# Engineering a nanobody against a bacterial globin

The target is a globin domain-containing protein from Pseudomonadota. The site is largely helical, with hydrophobic side chains interspersed among acidic ones. All structures and binding effects described here are inferred by computation, not measured.

Target sequence: MIADQIVSCLEQVGDRCKDPTALVYERLFSANPEMKPLFIMDGNDAVKGQMLFQVLDGIIDFVGDRRYAETLFLSELINHDIIGVPPRVFSTFFRTIMETFRDIMGADWTAEFDQAWAQLLSDLDEMIREKAEVA

Starting nanobody: QVQLQESGGGLVQAGGSLRLSCAASGTTRRIISMGWYRQAPGKQREWVAGIIGVGMIHYADFVKGRFTISRDNAKNTVFLQMNSLKPEDTAVYYCNRLSGLSLGPLLPWGKGTQVTVSS

Computed backbone of the complex, before any changes:
């Protein structure tokens, strides 16, 4: 159920906005300006876009079979912690994605999308909290 | 077990075009996120393009508008139209689900398809 809504949301967002990378990062940095320096070496959006699409793939796996999403996100938590990005920043990133997609969808954002994303963010936050003590 | 099969590579002169195809078999489940990767001799495999659904698309910076990723909406088949090819595009091209942080075994890698661009 949640998986169908998340996938439907991604497809409908893609119909309206082929590459939401700029919108996601603009929202992230507007609300969290302290995060800008973490991306100082990305002179264009290539690395940011690749990272966003990897996260979206991980989200699709997470709501589905969960074959690799936890391992992927744990690897990213560790790598980002080494460069000074604490694990809770991932919760902020996931929420920023949802908010950006909600804005893209506008009036077409359904209660079912809202419920699915709320459940997804809650589940991801629980995963992060349970796993982040390794750091 | 899902099997990936790349095709459409070949030898082409600089400025030429090729169309790559990737078919996934061994599953009835639609694979929502797919991408193309490439590996030149002596280099690490690198991400080229990704597609989620049929509409959400991102390209690596070196593509610079020369390649177009697409997919058959109803099938686990993804394509890469490669135009204005350069010798530095010479590589074995692979498809998989999107994963740029780990090129580990999300799906078993196919054999790839060789693209060779002569000057």
């Amino acid at each position: 159920m949640i998986a169908d809504q998340i996938v439907s949301c991604l497809e409908q967002v893609g119909d309206r906005c082929k590459d939401p990378t700029a919108l996601v990062y603009e929202r992230l940095f507007s609300a969290n300006p302290e995060m800008k320096p973490l991306f100082i070496m990305d002179g264009n959006d290539a690395v940011k876009g690749q990272m966003l699409f990897q996260v979206l793939d991980g989200i699709i796996d997470f709501v589905g079979d969960r074959r690799y999403a936890e391992t992927l996100f744990l690897s990213e938590l560790i790598n980002h912690d080494i460069i000074g990005v604490p694990p809770r920043v991932f919760s902020t990133f996931f929420r920023t994605i949802m908010e950006t997609f909600r804005d893209i969808m506008g009036a077409d954002w359904t209660a079912e999308f809202d419920q699915a994303w709320a459940q997804l963010l809650s589940d991801l936050d629980e995963m992060i909290r349970e796993k982040a003590e390794v750091a | 077990q899902v099997q990936l099969q790349e095709s459409g590579g070949g030898l082409v002169q600089a400025g030429g075009s090729l169309r790559l195809s990737c078919a996934a078999s061994g599953t009835t489940r639609r694979i929502i996120s797919m991408g193309w990767y490439r590996q030149a001799p002596g280099k690490q495999r690198e991400w080229v393009a990704g597609i989620i659904g049929v509409g959400m698309i991102h390209y690596a910076d070196f593509v610079k508008g020369r390649f177009t990723i697409s997919r058959d909406n109803a099938k686990n088949t993804v394509f890469l139209q490669m135009n204005s090819l350069k010798p530095e595009d010479t590589a074995v091209y692979y498809c998989n689900r999107l994963s740029g942080l780990s090129l580990g075994p999300l799906l078993p890698w196919g054999k790839g398809t060789q693209v060779t661009v002569s000057s």

Numbering is sequential along each chain and follows no antibody scheme. Substitutions always belong to the binder, and each variant is compared with its parent, the best design so far.

## I52→V, R97→G and G100→L

In CDR2, I52 rests against target L10, F53 and L56. In CDR3, R97 forms salt bridges with target D57 and D61 and contacts Y68, while G100 grazes target Q54. Together, the substitutions are predicted to be very harmful. No reliable pose emerges, perhaps because hydrophobic contact and charge pairing are reduced at once.

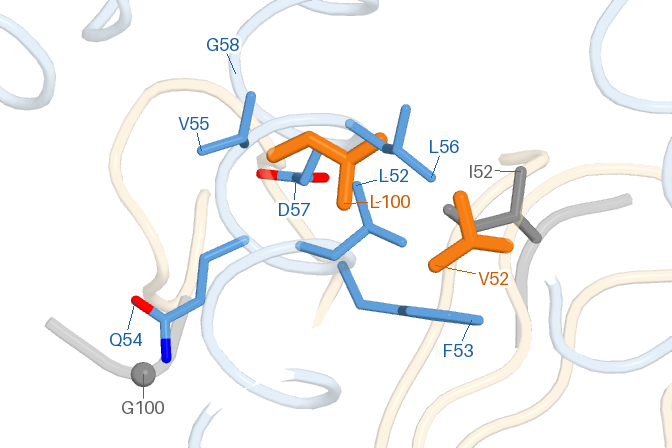
G100→L and I52→V are overlaid on the parent's pose near target F53, Q54 and L56, with old side chains gray, new ones orange and target residues blue. Each close-up shows one of several predicted models, with close polar atoms joined by dashes; only those that persist from model to model count as bonds in the text.

## M56→L

M56 of CDR2 nestles among target L10, V13, G14, P20 and F53. Leucine is predicted to be harmless but no better, so methionine stays. The new side chain keeps all these partners except V13, suggesting that a similarly sized aliphatic group suffices.

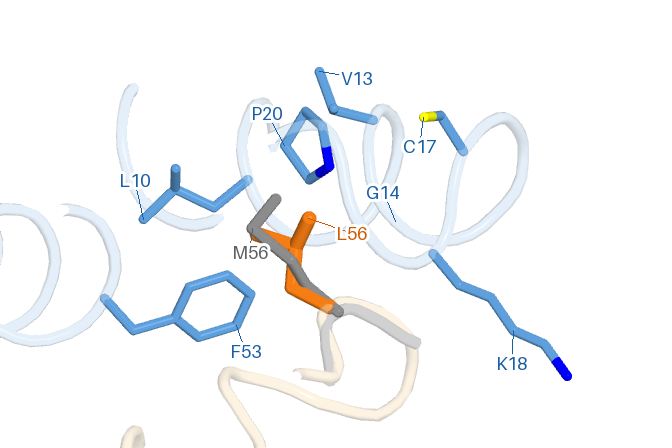
M56→L is shown among target L10, V13, G14, P20 and F53.

## I32→L and I52→V

I32 of CDR1 lies against target V7 and I60, and I52 against target L10, F53 and L56. The calculation disfavors the pair and cannot place the variant confidently. These surfaces may need a particular side-chain shape, although neither substitution is tested alone.

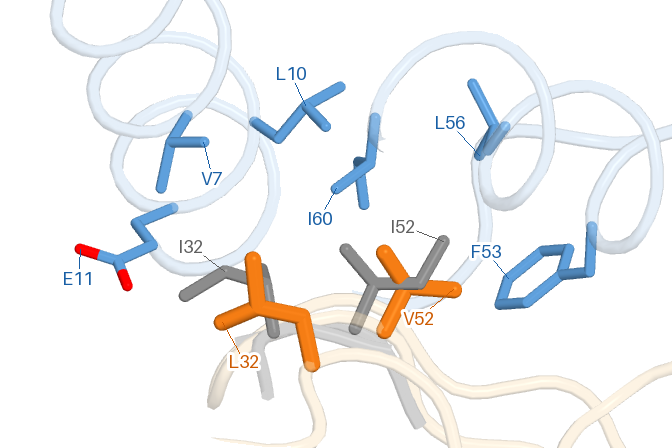
I32→L and I52→V appear with target V7, L10, F53 and I60.

## G55→S and L101→P

G55 of CDR2 only brushes target G14 and K18, as L101 of CDR3 does target Q54. This variant is strongly favored by the calculation and becomes the parent. S55 lies against target G14 and D15 and hydrogen-bonds to the latter, whereas P101 remains peripheral. Adding a side chain against this helix is the likelier explanation, though proline may also contribute.

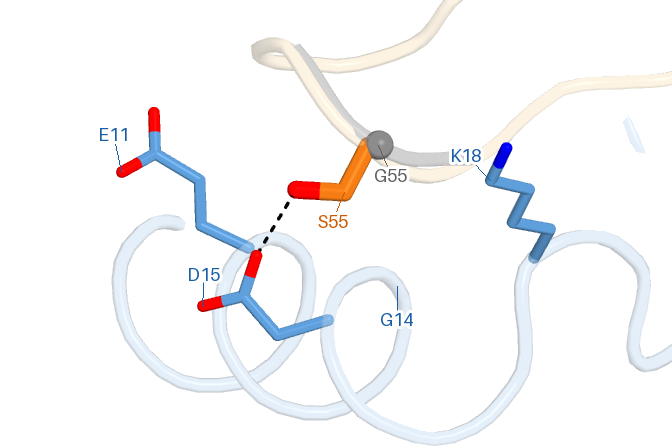
G55→S is shown beside target E11, G14, D15 and K18.

## G53→W, S55→T and S102→K

G53 skims target E11, S55 engages target G14 and D15, and S102 makes a backbone hydrogen bond to target E76. The combination is computed to be highly unfavorable. There is no dependable pose to inspect, but tryptophan may not fit the space around a glycine.

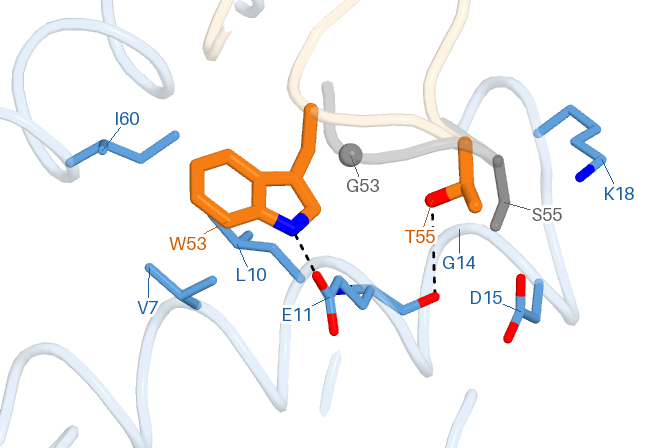
G53→W and S55→T appear near target E11, G14 and D15.

## V54→N

V54 of CDR2 has no consistent target partner. Asparagine is predicted to be helpful and is carried forward. It finds no steady partner either, and binder S55 loses some contact with target D15, so the contacts do not explain the gain.

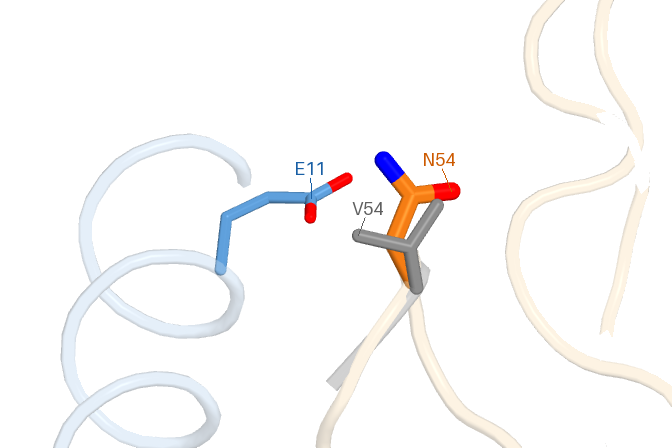
V54→N is shown with target E11.

## H58→Y

H58 of CDR2 hydrogen-bonds to target D19 and the D45 backbone while touching T21, G49 and F53. The calculation strongly disfavors tyrosine. This substitution alone leaves no reliable pose, suggesting that the longer side chain cannot reproduce histidine's fit and hydrogen bonds.

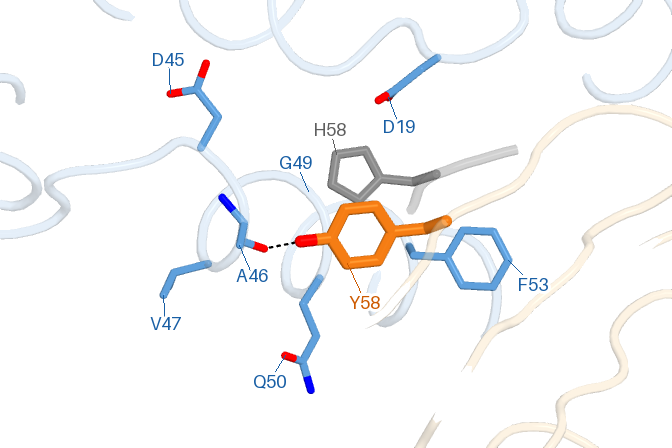
H58→Y appears among target D19, D45, G49 and F53.

## G50→Y, G53→Y and S55→I

G50 and G53 lightly touch target F53 and E11, respectively. S55 contacts target G14 and hydrogen-bonds to D15 and the E11 backbone. Enlarging all three is predicted to be very harmful. The variant cannot be placed with confidence, plausibly because the added bulk crowds CDR2.

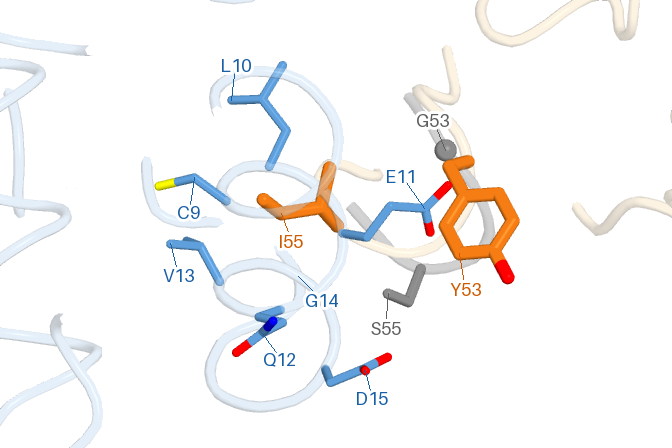
S55→I and G53→Y are overlaid on the parent's pose near target E11, G14 and D15.

## S55→G, S99→A and L106→I

S55 engages target E11, G14 and D15, S99 grazes target Q54 and D57, and L106 has no steady partner. These substitutions are computed to be highly unfavorable. No convincing pose results; losing the S55 side chain is a reasonable suspect, but its effect is not isolated.

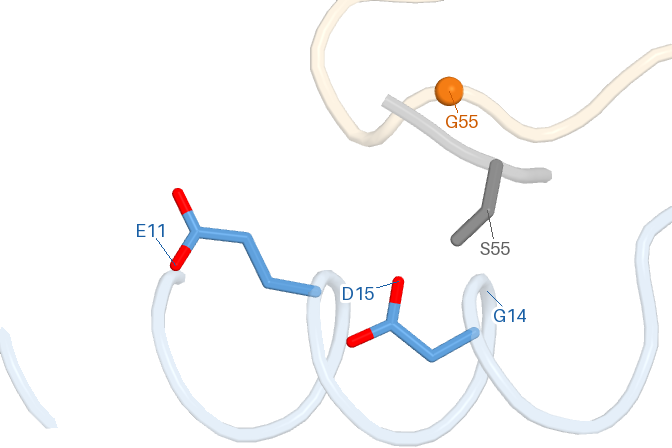
S55→G is shown beside target E11, G14 and D15.

## R30→D, M56→F and L103→I

R30 of CDR1 forms a salt bridge with target E11, M56 occupies the patch around target L10 and P20, and L103 touches target L72. The variant is strongly disfavored by the calculation. Its pose shifts: D30 has no steady partner, F56 reaches target L56 and F101, and I103 meets target Y68. Charge repulsion and the bulkier ring may both displace the binder.

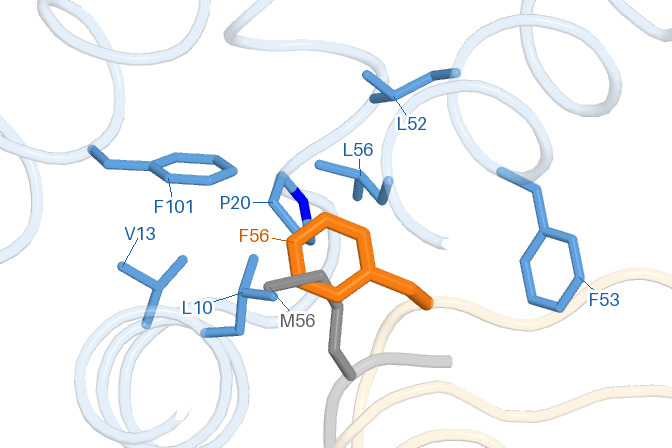
M56→F appears among target V13, P20, L56 and F101.

## S33→K, R97→T and L106→F

S33 hydrogen-bonds to target D57, R97 engages target D57 and Y68, and L106 lacks a steady contact. The set is predicted to be very harmful. K33 takes over the salt bridge to target D57 and the hydrogen bond to Y68, and F106 reaches target R67. However, T97 disengages and binder S55 loses target G14 and D15, losses that probably outweigh the gains.

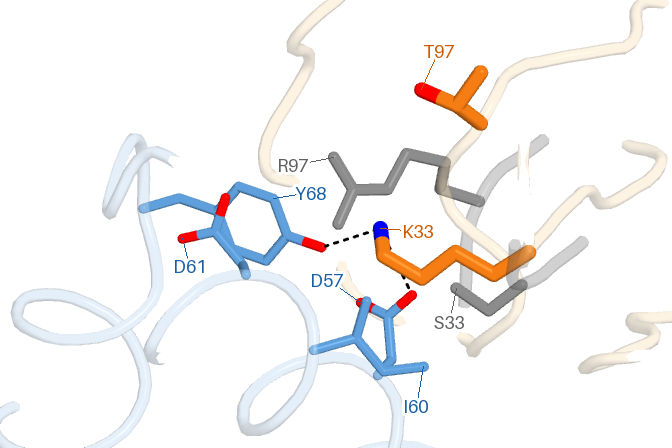
S33→K and R97→T are shown with target D57, I60, D61 and Y68.

## G100→M

G100 makes only glancing contact with target Q54 and L72. Methionine is computed to be neutral and is not retained. It lies against target Q54, L72 and E76, illustrating that added contact need not improve predicted binding.

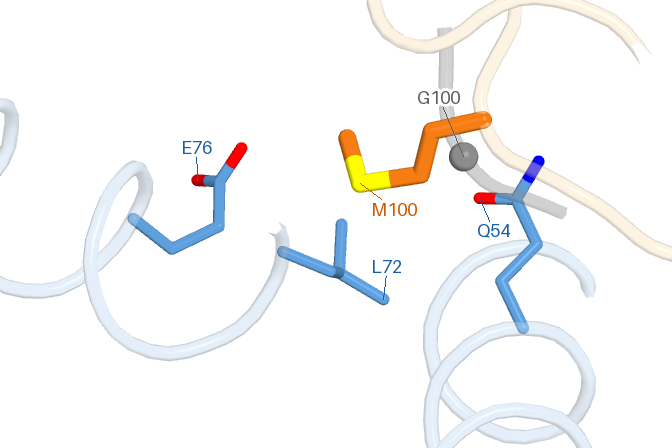
G100→M appears beside target Q54, L72 and E76.

## R30→I, N54→A and I57→P

R30 pairs with target E11, N54 has no steady partner, and I57 shares a backbone hydrogen bond with target K18. The calculation strongly disfavors this combination and finds no trustworthy pose. Isoleucine cannot form a salt bridge, and proline lacks a backbone NH; either could be responsible.

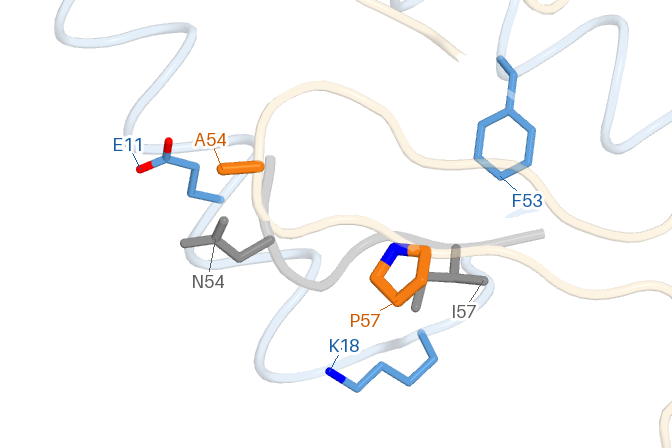
I57→P and N54→A are shown with target E11, K18 and F53.

## S33→A, S55→P and M56→R

S33 hydrogen-bonds to target D57, S55 does so to target E11 and D15, and M56 sits among target L10, V13 and P20. The result is computed to be highly unfavorable. The pose is uncertain, but likely causes include a charge in the hydrophobic patch and a proline-constrained CDR2.

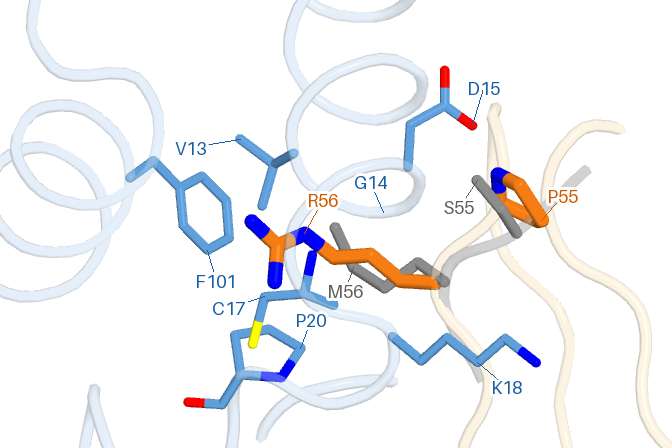
M56→R and S55→P are overlaid on the parent's pose near target V13, G14, D15 and P20.

## P101→L, G104→E and P105→D

In CDR3, P101 brushes target Q54, while G104 and P105 have no consistent partners. The trio is predicted to be helpful and gives the new parent. L101 only grazes target Q50 and neither acid makes steady contact, but binder S99 now hydrogen-bonds to target D57 and touches L72. Some other contacts lapse, so the benefit may come from a rearranged loop.

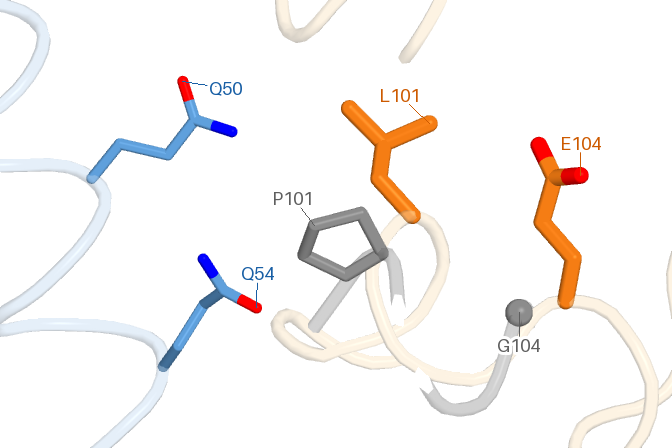
P101→L and G104→E appear with target Q50 and Q54.

## S55→K

S55 touches target G14 and hydrogen-bonds to D15. Lysine is predicted to be harmless without being helpful, and serine stays. K55 contacts both target residues without that hydrogen bond, suggesting that the bond itself is dispensable.

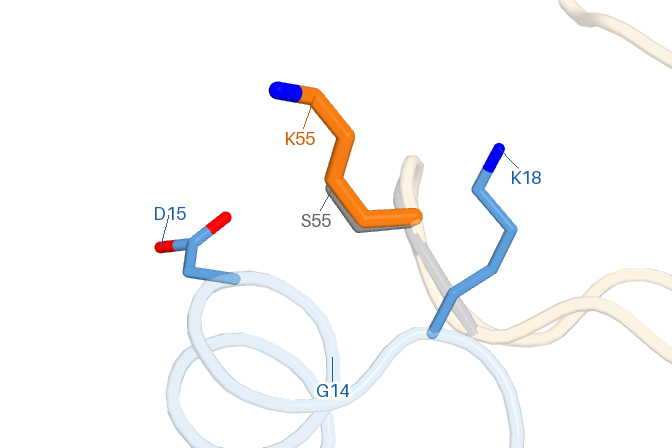
S55→K is shown beside target G14, D15 and K18.

## The resulting design

The best design carries V54→N, G55→S, G104→E and P105→D, with position 101 restored to leucine. The calculation strongly favors it over the start and models its interface confidently.

Final sequence: QVQLQESGGGLVQAGGSLRLSCAASGTTRRIISMGWYRQAPGKQREWVAGIIGNSMIHYADFVKGRFTISRDNAKNTVFLQMNSLKPEDTAVYYCNRLSGLSLEDLLPWGKGTQVTVSS

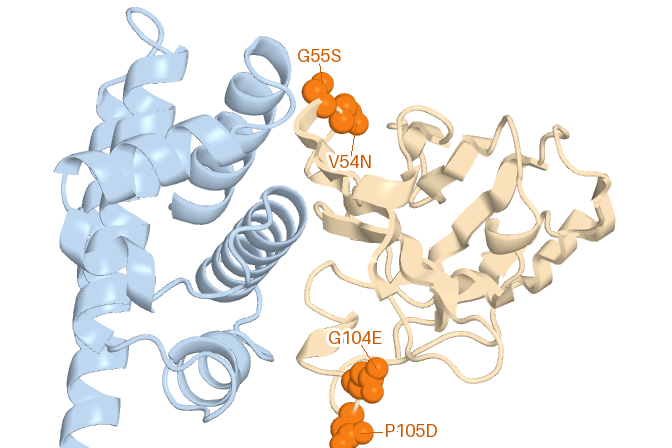
The whole final complex shows the target in pale blue and the binder in pale orange, with side chains that differ from the start as orange spheres.

## What this target wants from a binder

The predictions favor a hydrophobic center, with binder I32, W47, I52, M56 and L98 covering the surface around target V7, L10, F53 and I60. Position 56 accepts methionine or leucine. Around this center, they favor polar partners for the target's acids: binder R29 for target D65, R30 for E11, H58 for D19, and S33, R97 and S99 for D57. Serine or lysine suits position 55, and the backbone of binder I57 pairs with target K18. Outside the contacts, binder N54 is favored, as is the combination of L101, E104 and D105.

The clearest substitution to avoid is H58→Y. Aromatics at binder positions 50 and 53, valine at 52, phenylalanine or arginine at 56, proline at 55 or 57, and loss of R30 or R97 also appear only in disfavored variants, although always alongside other substitutions.